# Recognition of PirA by an antibody Fv

The target was the JHE-like toxin PirA from Pseudomonas aeruginosa.

Target sequence: MEEKNSETQLIDRDADQVVSESPQGEKSVMQVRADLMVPAHQSAQGARWDTPIIPEIHPSYYVSNSGPADIVRAIFYWSHSFTSKWFEYSDVTVARGATERLSAPGNSLYYSKVVVFNDTDKPAYVSVSVAR

Starting Fv, numbered sequentially along each chain: VH: EVKLVESGGGLVAPGGSLKLSCAASGFTFSYYFMSWVRQTPEKRLEWVAYIIAGGSYIYYPDTVKGRFTISRDNAKNTLYLQMSSLKSEDTAIYYCIRLARDDFYWGQGTTLTVSS VL: DVLMTQTPLSLPVSLGDQASISCRSSQTLENDDGEIFLEWYLQKPGQSPKLLIYRVSNRFSGVPDRFSGSGSGTDFTLKISRVEAEDLGVYYCFQKFDLPPTFGGGTKLEIK

Predicted starting complex, target first:
């Protein structure tokens, strides 16, 4: 019996991945979810990039909503190198069938993530990709 | 081996000025946010300033804002704290700190005494 | 600023006693990922503060297993199961959730 679960759907083989390693063994890994299902009344992480030693310019993202949810909200978060609070930088709403650009700031960051919120009664099938 | 060595502490009269230095070695200094934290004679630990890796953003609490200036020279691997208009309340051990999410590294400290 | 309140301010013990130190924050220290960046430091006489516990309950390298941290939300505890002479000094809790990071007022662990 084959199992497919959301944790094993880490989309490393379908996503851009940048890895670096500090002398302390810290790694820089970008994860981007091309195939994300956000259950009704829940949220899910659509992208994450941790660059804890060498700060990087973190990308903007495209966020697509294939439905059946009529709308989702995507938020770009960032945090400092030494504290854990997440700060919202930008957000978009993404209608069924639409793709929207979620903007990143223009300065170097240590941590960023994209979280997709589905406040509807239906699941949302969402794709997140790096914007160029 | 990571090392942070503070220097420049001493005795200063109220209203005076003093510059602290922190020499860093054993890591890539330009990658890290850096900070000064002080410990008062009452053993309270207080944040004094921090500066981001490239030096373009700086934070000061109101207690030192306008009197203290943090700076860094990434070519010399050195962090600085310029202090002016010193008050008796500034008497403390000043620690240089390398900032990271899970790995703050503290220097040994240098003592400033502000006394008539 | 996040206020960190430690109790007690002084904790006299006999060697071999259990010790417990409380730390309370003025707001939750839990971020949107469920992470809690709360630390405990020990400062022995004549030394700089040294990290004991990070992320509430993780012992830093070389810290004996008689030290344990716990808590959530706004309430955190450091416990020492059997106090030894090298454990004496001032203990600080420290939050790295929000700017500026802030310390508790300290708890002096001392012999009765």
């Amino acid at each position: 019996m084959e199992e497919k679960n959301s944790e094993t759907q880490l989309i490393d083989r379908d996503a851009d991945q940048v890895v670096s390693e500090s002398p302390q063994g810290e790694k820089s890994v970008m994860q981007v979810r091309a195939d994300l299902m956000v259950p009704a009344h829940q949220s899910a992480q659509g992208a994450r990039w941790d660059t804890p030693i060498i700060p990087e310019i973190h990308p903007s993202y495209y966020v697509s909503n294939s439905g059946p949810a009529d709308i989702v909200r995507a938020i770009f978060y960032w945090s400092h190198s030494f504290t854990s609070k997440w700060f919202e930088y930008s957000d978009v709403t993404v209608a069924r069938g639409a793709t929207e650009r979620l903007s990143a700031p223009g300065n170097s960051l240590y941590y960023s993530k994209v979280v997709v919120f589905n406040d509807t009664d239906k699941p949302a099938y969402v794709s997140v990709s790096v914007a160029r | 081996e990571v090392k942070l060595v503070e220097s420049g502490g001493g005795l200063v009269a109220p209203g005076g000025s003093l510059k602290l230095s922190c020499a860093a070695s054993g890591f890539t200094f330009s990658y890290y946010f850096m900070s000064w934290v002080r410990q008062t004679p009452e053993k309270r630990l207080e944040w004094v300033a921090y500066i981001i890796a490239g030096g373009s953003y700086i934070y000061y609490p109101d207690t030192v804002k306008g009197r203290f200036t943090i700076s860094r020279d990434n070519a010399k691997n050195t962090l600085y704290l310029q202090m002016s208009s010193l008050k008796s309340e500034d008497t403390a051990i000043y620690y240089c700190i390398r900032l990271a999410r899970d790995d703050f590294y503290w220097g040994q400290g240098t003592t400033l005494t502000v006394s008539s | 600023d996040v206020l960190m309140t430690q109790t007690p301010l002084s904790l006299p013990v006999s060697l071999g006693d259990q010790a417990s130190i409380s730390c309370r924050s003025s707001q939750t220290l839990e971020n949107d990922d469920g992470e809690i960046f709360l630390e405990w430091y020990l400062q022995k006489p004549g030394q700089s503060p040294k990290l004991l516990i990070y992320r509430v309950s993780n012992r830093f390298s070389g810290v004996p297993d008689r030290f344990s941290g716990s808590g959530s939300g706004t309430d955190f505890t450091l416990k020492i199961s059997r106090v030894e002479a090298e454990d004496l000094g001032v203990y600080y809790c420290f939050q790295k959730f929000d700017l500026p990071p802030t310390f508790g007022g300290g708890t002096k662990l001392e012999i009765k």

All structures and binding effects described here came from modeling, and none was tested experimentally.

## The target's S79–W86 segment and its flanks

The first mutant carried VH R101H in CDR-H3. The arginine hydrogen-bonded to target S79 and the T83 backbone, paired its backbone with that of S81, and lay against Y111, despite the nearby positive charge of R48. Swapping in histidine was predicted to leave a much weaker binder. No reliable pose emerged, but the shorter side chain probably could not span the same partners.

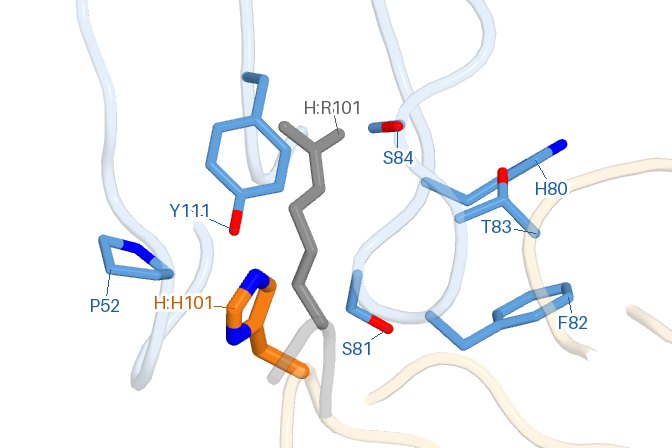
VH R101H near target S81, T83 and Y111, with the old side chain gray, the new one orange and target residues blue. Dashes in these pictures mark polar contacts in a single prediction; the text goes by what most predictions agree on, which may be fewer bonds.

VH Y50R replaced a CDR-H2 tyrosine that rested against target F82. Under this variant, the modeled interaction was strongly disfavored. The complex could not be modeled with confidence; trading an aromatic ring for a charge beside a phenylalanine was a plausible cause.

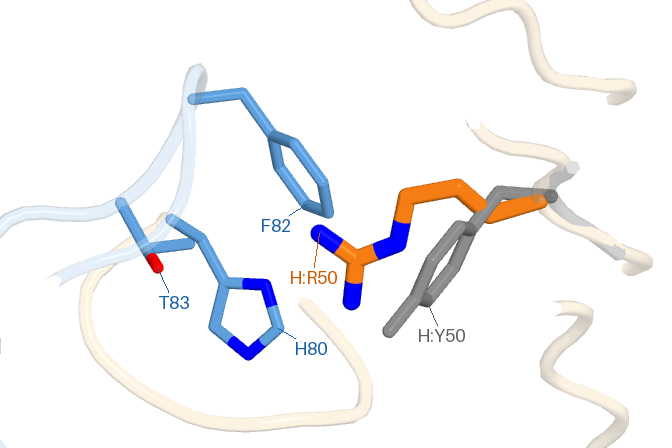
VH Y50R, laid onto the earlier design's pose, near target H80, F82 and T83.

VL D33E lengthened a CDR-L1 aspartate that formed salt bridges with target R48 and K113 and both touched and hydrogen-bonded to W86. For predicted binding, the mutation was detrimental. Its pose was uncertain, but since the charge was preserved, the extra methylene may have put the carboxylate out of register.

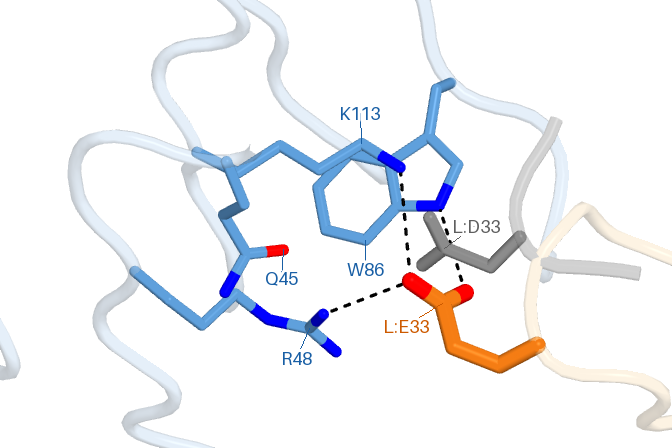
VL D33E near target R48, W86 and K113.

VH R101W was examined next, at the arginine linking target S79, S81, T83 and Y111. Predicted binding was greatly diminished. Again there was no dependable pose. With both a small and a large ring faring badly, the site appeared to need arginine's flexible reach and multiple hydrogen-bond donors.

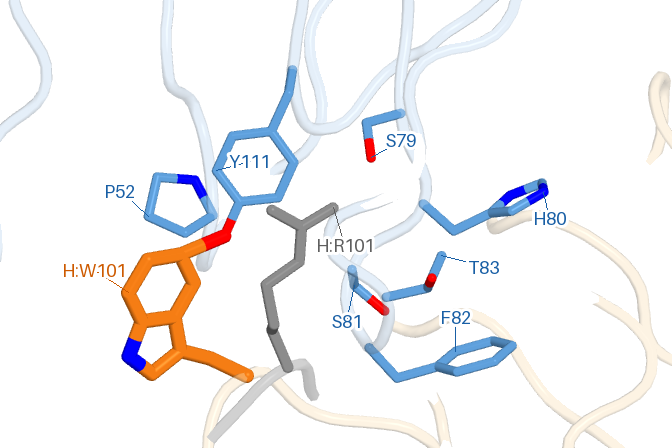
VH R101W near target S79, S81, T83 and Y111.

## CDR-L1 beside target W86

VL N31V removed an asparagine that hydrogen-bonded to the target's S84 backbone and nestled against S84 and W86. Binding was expected to fall sharply relative to the current lead, still the starting Fv. The model gave no trustworthy arrangement, though valine's branched, nonpolar side chain could not have replaced the amide's hydrogen bond.

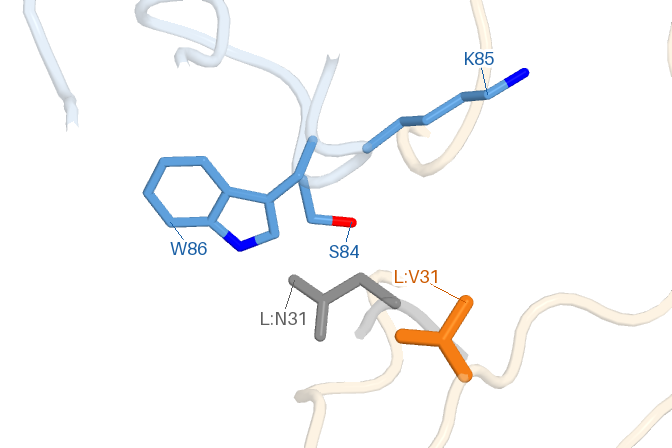
VL N31V, laid onto the earlier design's pose, near target S84, K85 and W86.

VL D32Q changed an aspartate that only grazed target Y77, W86 and K113. Introduced into this Fv, it was a predicted improvement, and the mutant became the current lead. Glutamine hydrogen-bonded to Y77 and K113 and settled against Y77 and W86. Its added length probably closed a gap, and a neutral amide may have suited the aromatic neighbors better than a charge.

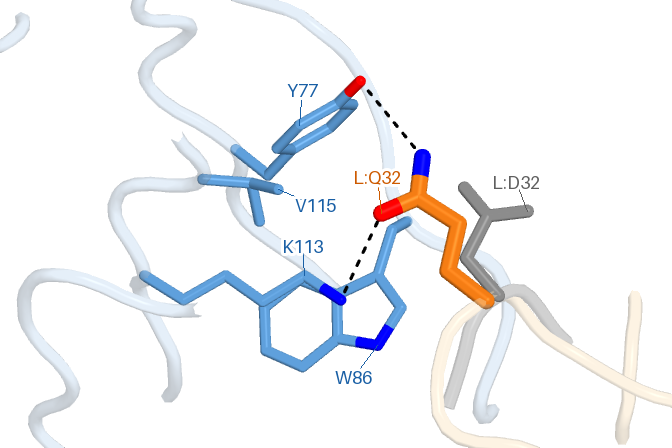
VL D32Q near target Y77, W86 and K113.

## Around target F82 and S84

VH L99V shortened a CDR-H3 leucine that leaned on target F82. Swapping in valine left an about equally good binder by prediction, and the mutation was not kept. Valine still reached F82, but the pose shifted, and VH R101 lost its backbone bond to S81 and VH Y31 its contact with I54. Either aliphatic side chain seemed adequate here.

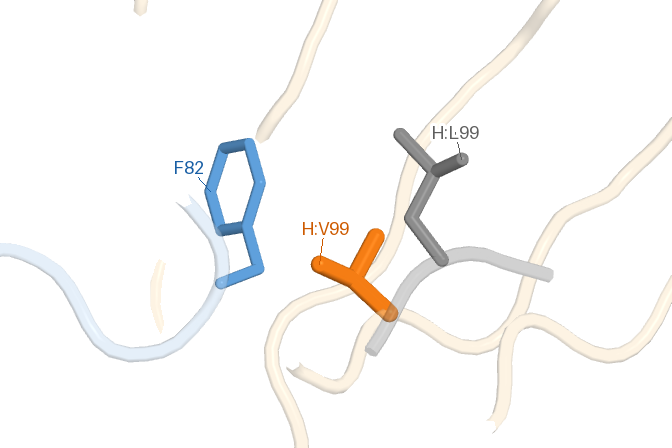
VH L99V beside target F82.

The next mutant combined VH F33E in CDR-H1 with VL F97Y in CDR-L3. VH F33 had covered target S81, F82 and Y110, while VL F97 touched K85 and made backbone hydrogen bonds with S84 and K85. Under this variant, the computed interaction was favored, and both mutations entered the current lead.

VH E33 gave up F82 but hydrogen-bonded to H80 and to the side chain and backbone of S81, still touching Y110. VL Y97 kept only the K85 contacts, and VH Y57 gained contact with H80. Satisfying polar groups that phenylalanine had merely covered was a plausible benefit, but neither mutation was tested alone.

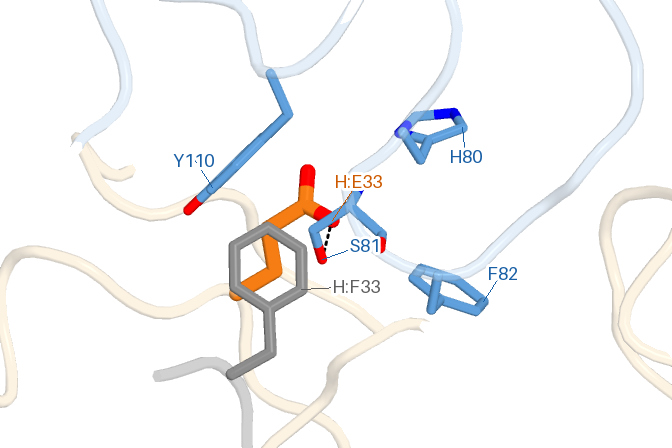
VH F33E near target H80, S81, F82 and Y110.

VL Y97E replaced the new tyrosine, which lay along target K85 and bonded to it backbone to backbone. As far as predicted binding went, the mutation was roughly neutral, so tyrosine stayed. Glutamate formed no salt bridge with K85; its backbone bonded to T83 instead, as did that of VL K96. VL L99 exchanged H80 for F87, suggesting that the loop had found a comparable arrangement.

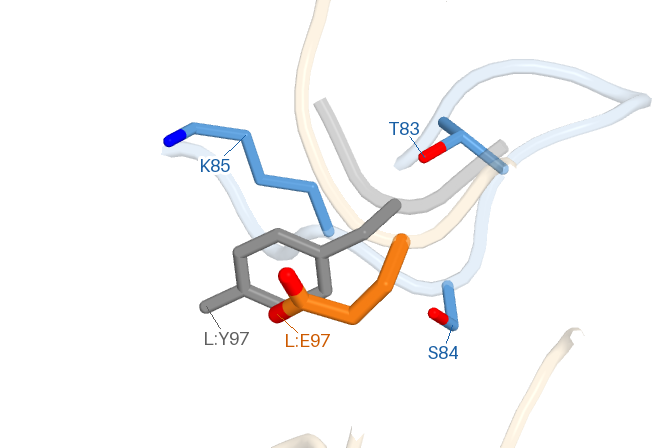
VL Y97E near target T83, S84 and K85.

VH S56Y and VL F37E were examined together. The CDR-H2 serine had scarcely reached target N107, and the CDR-L1 phenylalanine sat against S84. Predicted binding was diminished, and neither was retained. VH Y56 did contact N107, and VL E37 hydrogen-bonded to the S84 side chain and backbone, but VL K96 lost its backbone bond to S84. That loss, or the cost of burying a carboxylate, may have outweighed the gains, though the two mutations could not be separated.

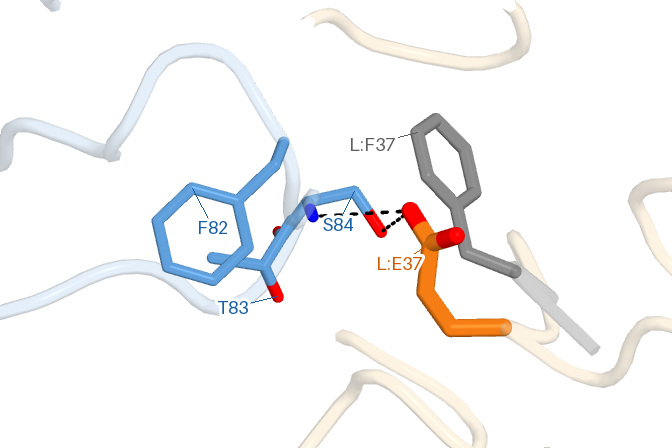
VL F37E near target F82, T83 and S84.

VL K96A trimmed a CDR-L3 lysine that touched target F82 and paired its backbone with S84. Binding was expected to increase, and this mutant became the current lead. Alanine kept the backbone bond but lost F82, and a few other contacts with F82 and H80 disappeared. The contacts did not explain the gain; removing a bulky, charged side chain from beside F82 may have helped.

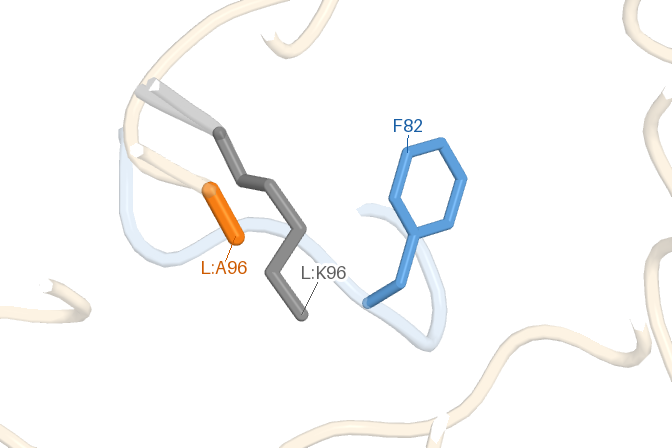
VL K96A beside target F82.

## CDR-H3 and CDR-L1

Another mutant paired VH L99V with VL Q32Y. The leucine now bonded to target S81 through its backbone as well as touching F82; the glutamine lay against Y77 and W86 and hydrogen-bonded to K113. Together the mutations were a major setback for predicted binding and were discarded. Both new residues kept the packing but lost the hydrogen bonds, and the backbone pairing of VH R101 with S81 gave way to a different bond. The earlier neutrality of VH L99V cast suspicion on the tyrosine, but that result came from a different background.

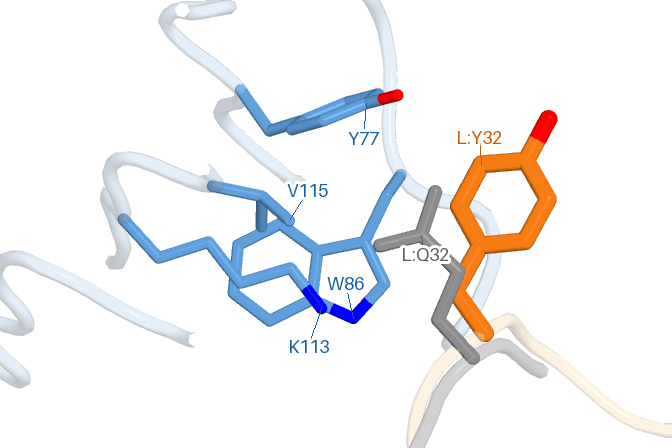
VL Q32Y near target Y77, W86 and K113.

VL L29K altered a CDR-L1 leucine that just brushed target S84. Swapping in lysine was predicted to leave a weaker binder, so leucine remained. Lysine made no lasting target contact, while VL F37 gained contacts with F82 and T83. These changes offered no clear explanation, but the leucine may have supported the loop's shape from within.

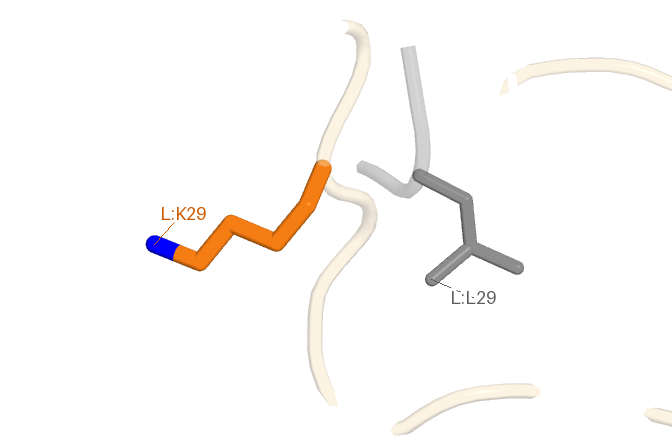
VL L29K, with the old binder laid onto the new pose and no target residue close enough to be drawn.

VL Q32D restored the original aspartate in place of the glutamine that engaged target Y77, W86 and K113. Under this variant, the modeled interaction was disfavored, and glutamine was kept. Aspartate again only skimmed all three residues, and VH Y50 lost its hold on H80. The reversal supported the idea that reach mattered more here than a charge complementary to K113.

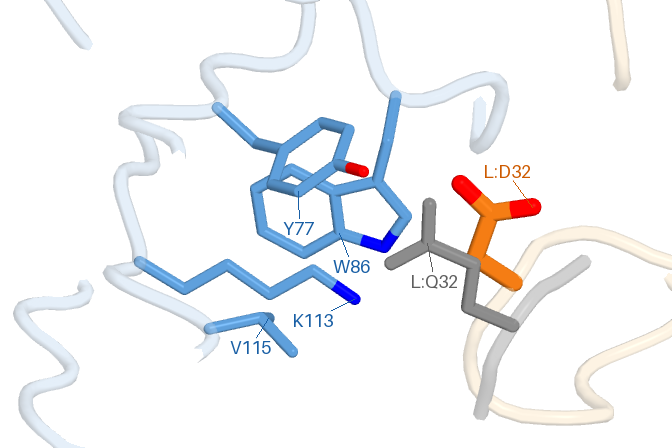
VL Q32D near target Y77, W86 and K113.

## The assembled interface

The best design carried VH F33E with VL D32Q, K96A and F97Y. Its interface was modeled with confidence, and it was predicted to bind far better than the starting Fv.

Final Fv: VH: EVKLVESGGGLVAPGGSLKLSCAASGFTFSYYEMSWVRQTPEKRLEWVAYIIAGGSYIYYPDTVKGRFTISRDNAKNTLYLQMSSLKSEDTAIYYCIRLARDDFYWGQGTTLTVSS VL: DVLMTQTPLSLPVSLGDQASISCRSSQTLENQDGEIFLEWYLQKPGQSPKLLIYRVSNRFSGVPDRFSGSGSGTDFTLKISRVEAEDLGVYYCFQAYDLPPTFGGGTKLEIK

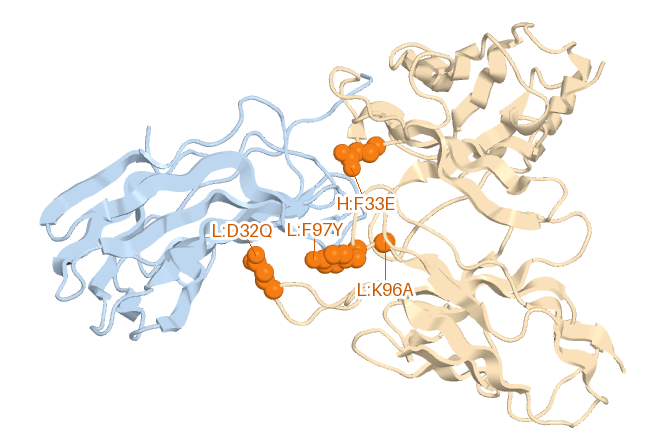
The final complex, with the target pale blue, the Fv pale orange and the side chains that differ from the start as orange spheres.

The predictions favored a binder that surrounded target F82 with aromatic and aliphatic side chains, here VH Y50, L99 and F104 and VL L99 and P101, while hydrogen-bonding along the rest of that loop. VH 101 called for arginine and VL 31 for asparagine's amide. Glutamate at VH 33 bonded to S81, though it was favored only in combination with VL Y97. CDR-L3 bonded to S84 and K85 through its backbone, preferring alanine to lysine at VL 96 and tolerating an aromatic or acidic residue at VL 97.

On the neighboring strands, side-chain length appeared decisive: aspartate at VL 33 for target R48 and K113, and the longer, neutral glutamine at VL 32 for Y77 and K113. The models argued against rings at VH 101, positive charges at VH 50, VL 29 and VL 96, valine at VL 31, and the two double mutants that gave up backbone hydrogen bonds to S81 or S84 by introducing VH V99 with VL Y32, or VH Y56 with VL E37.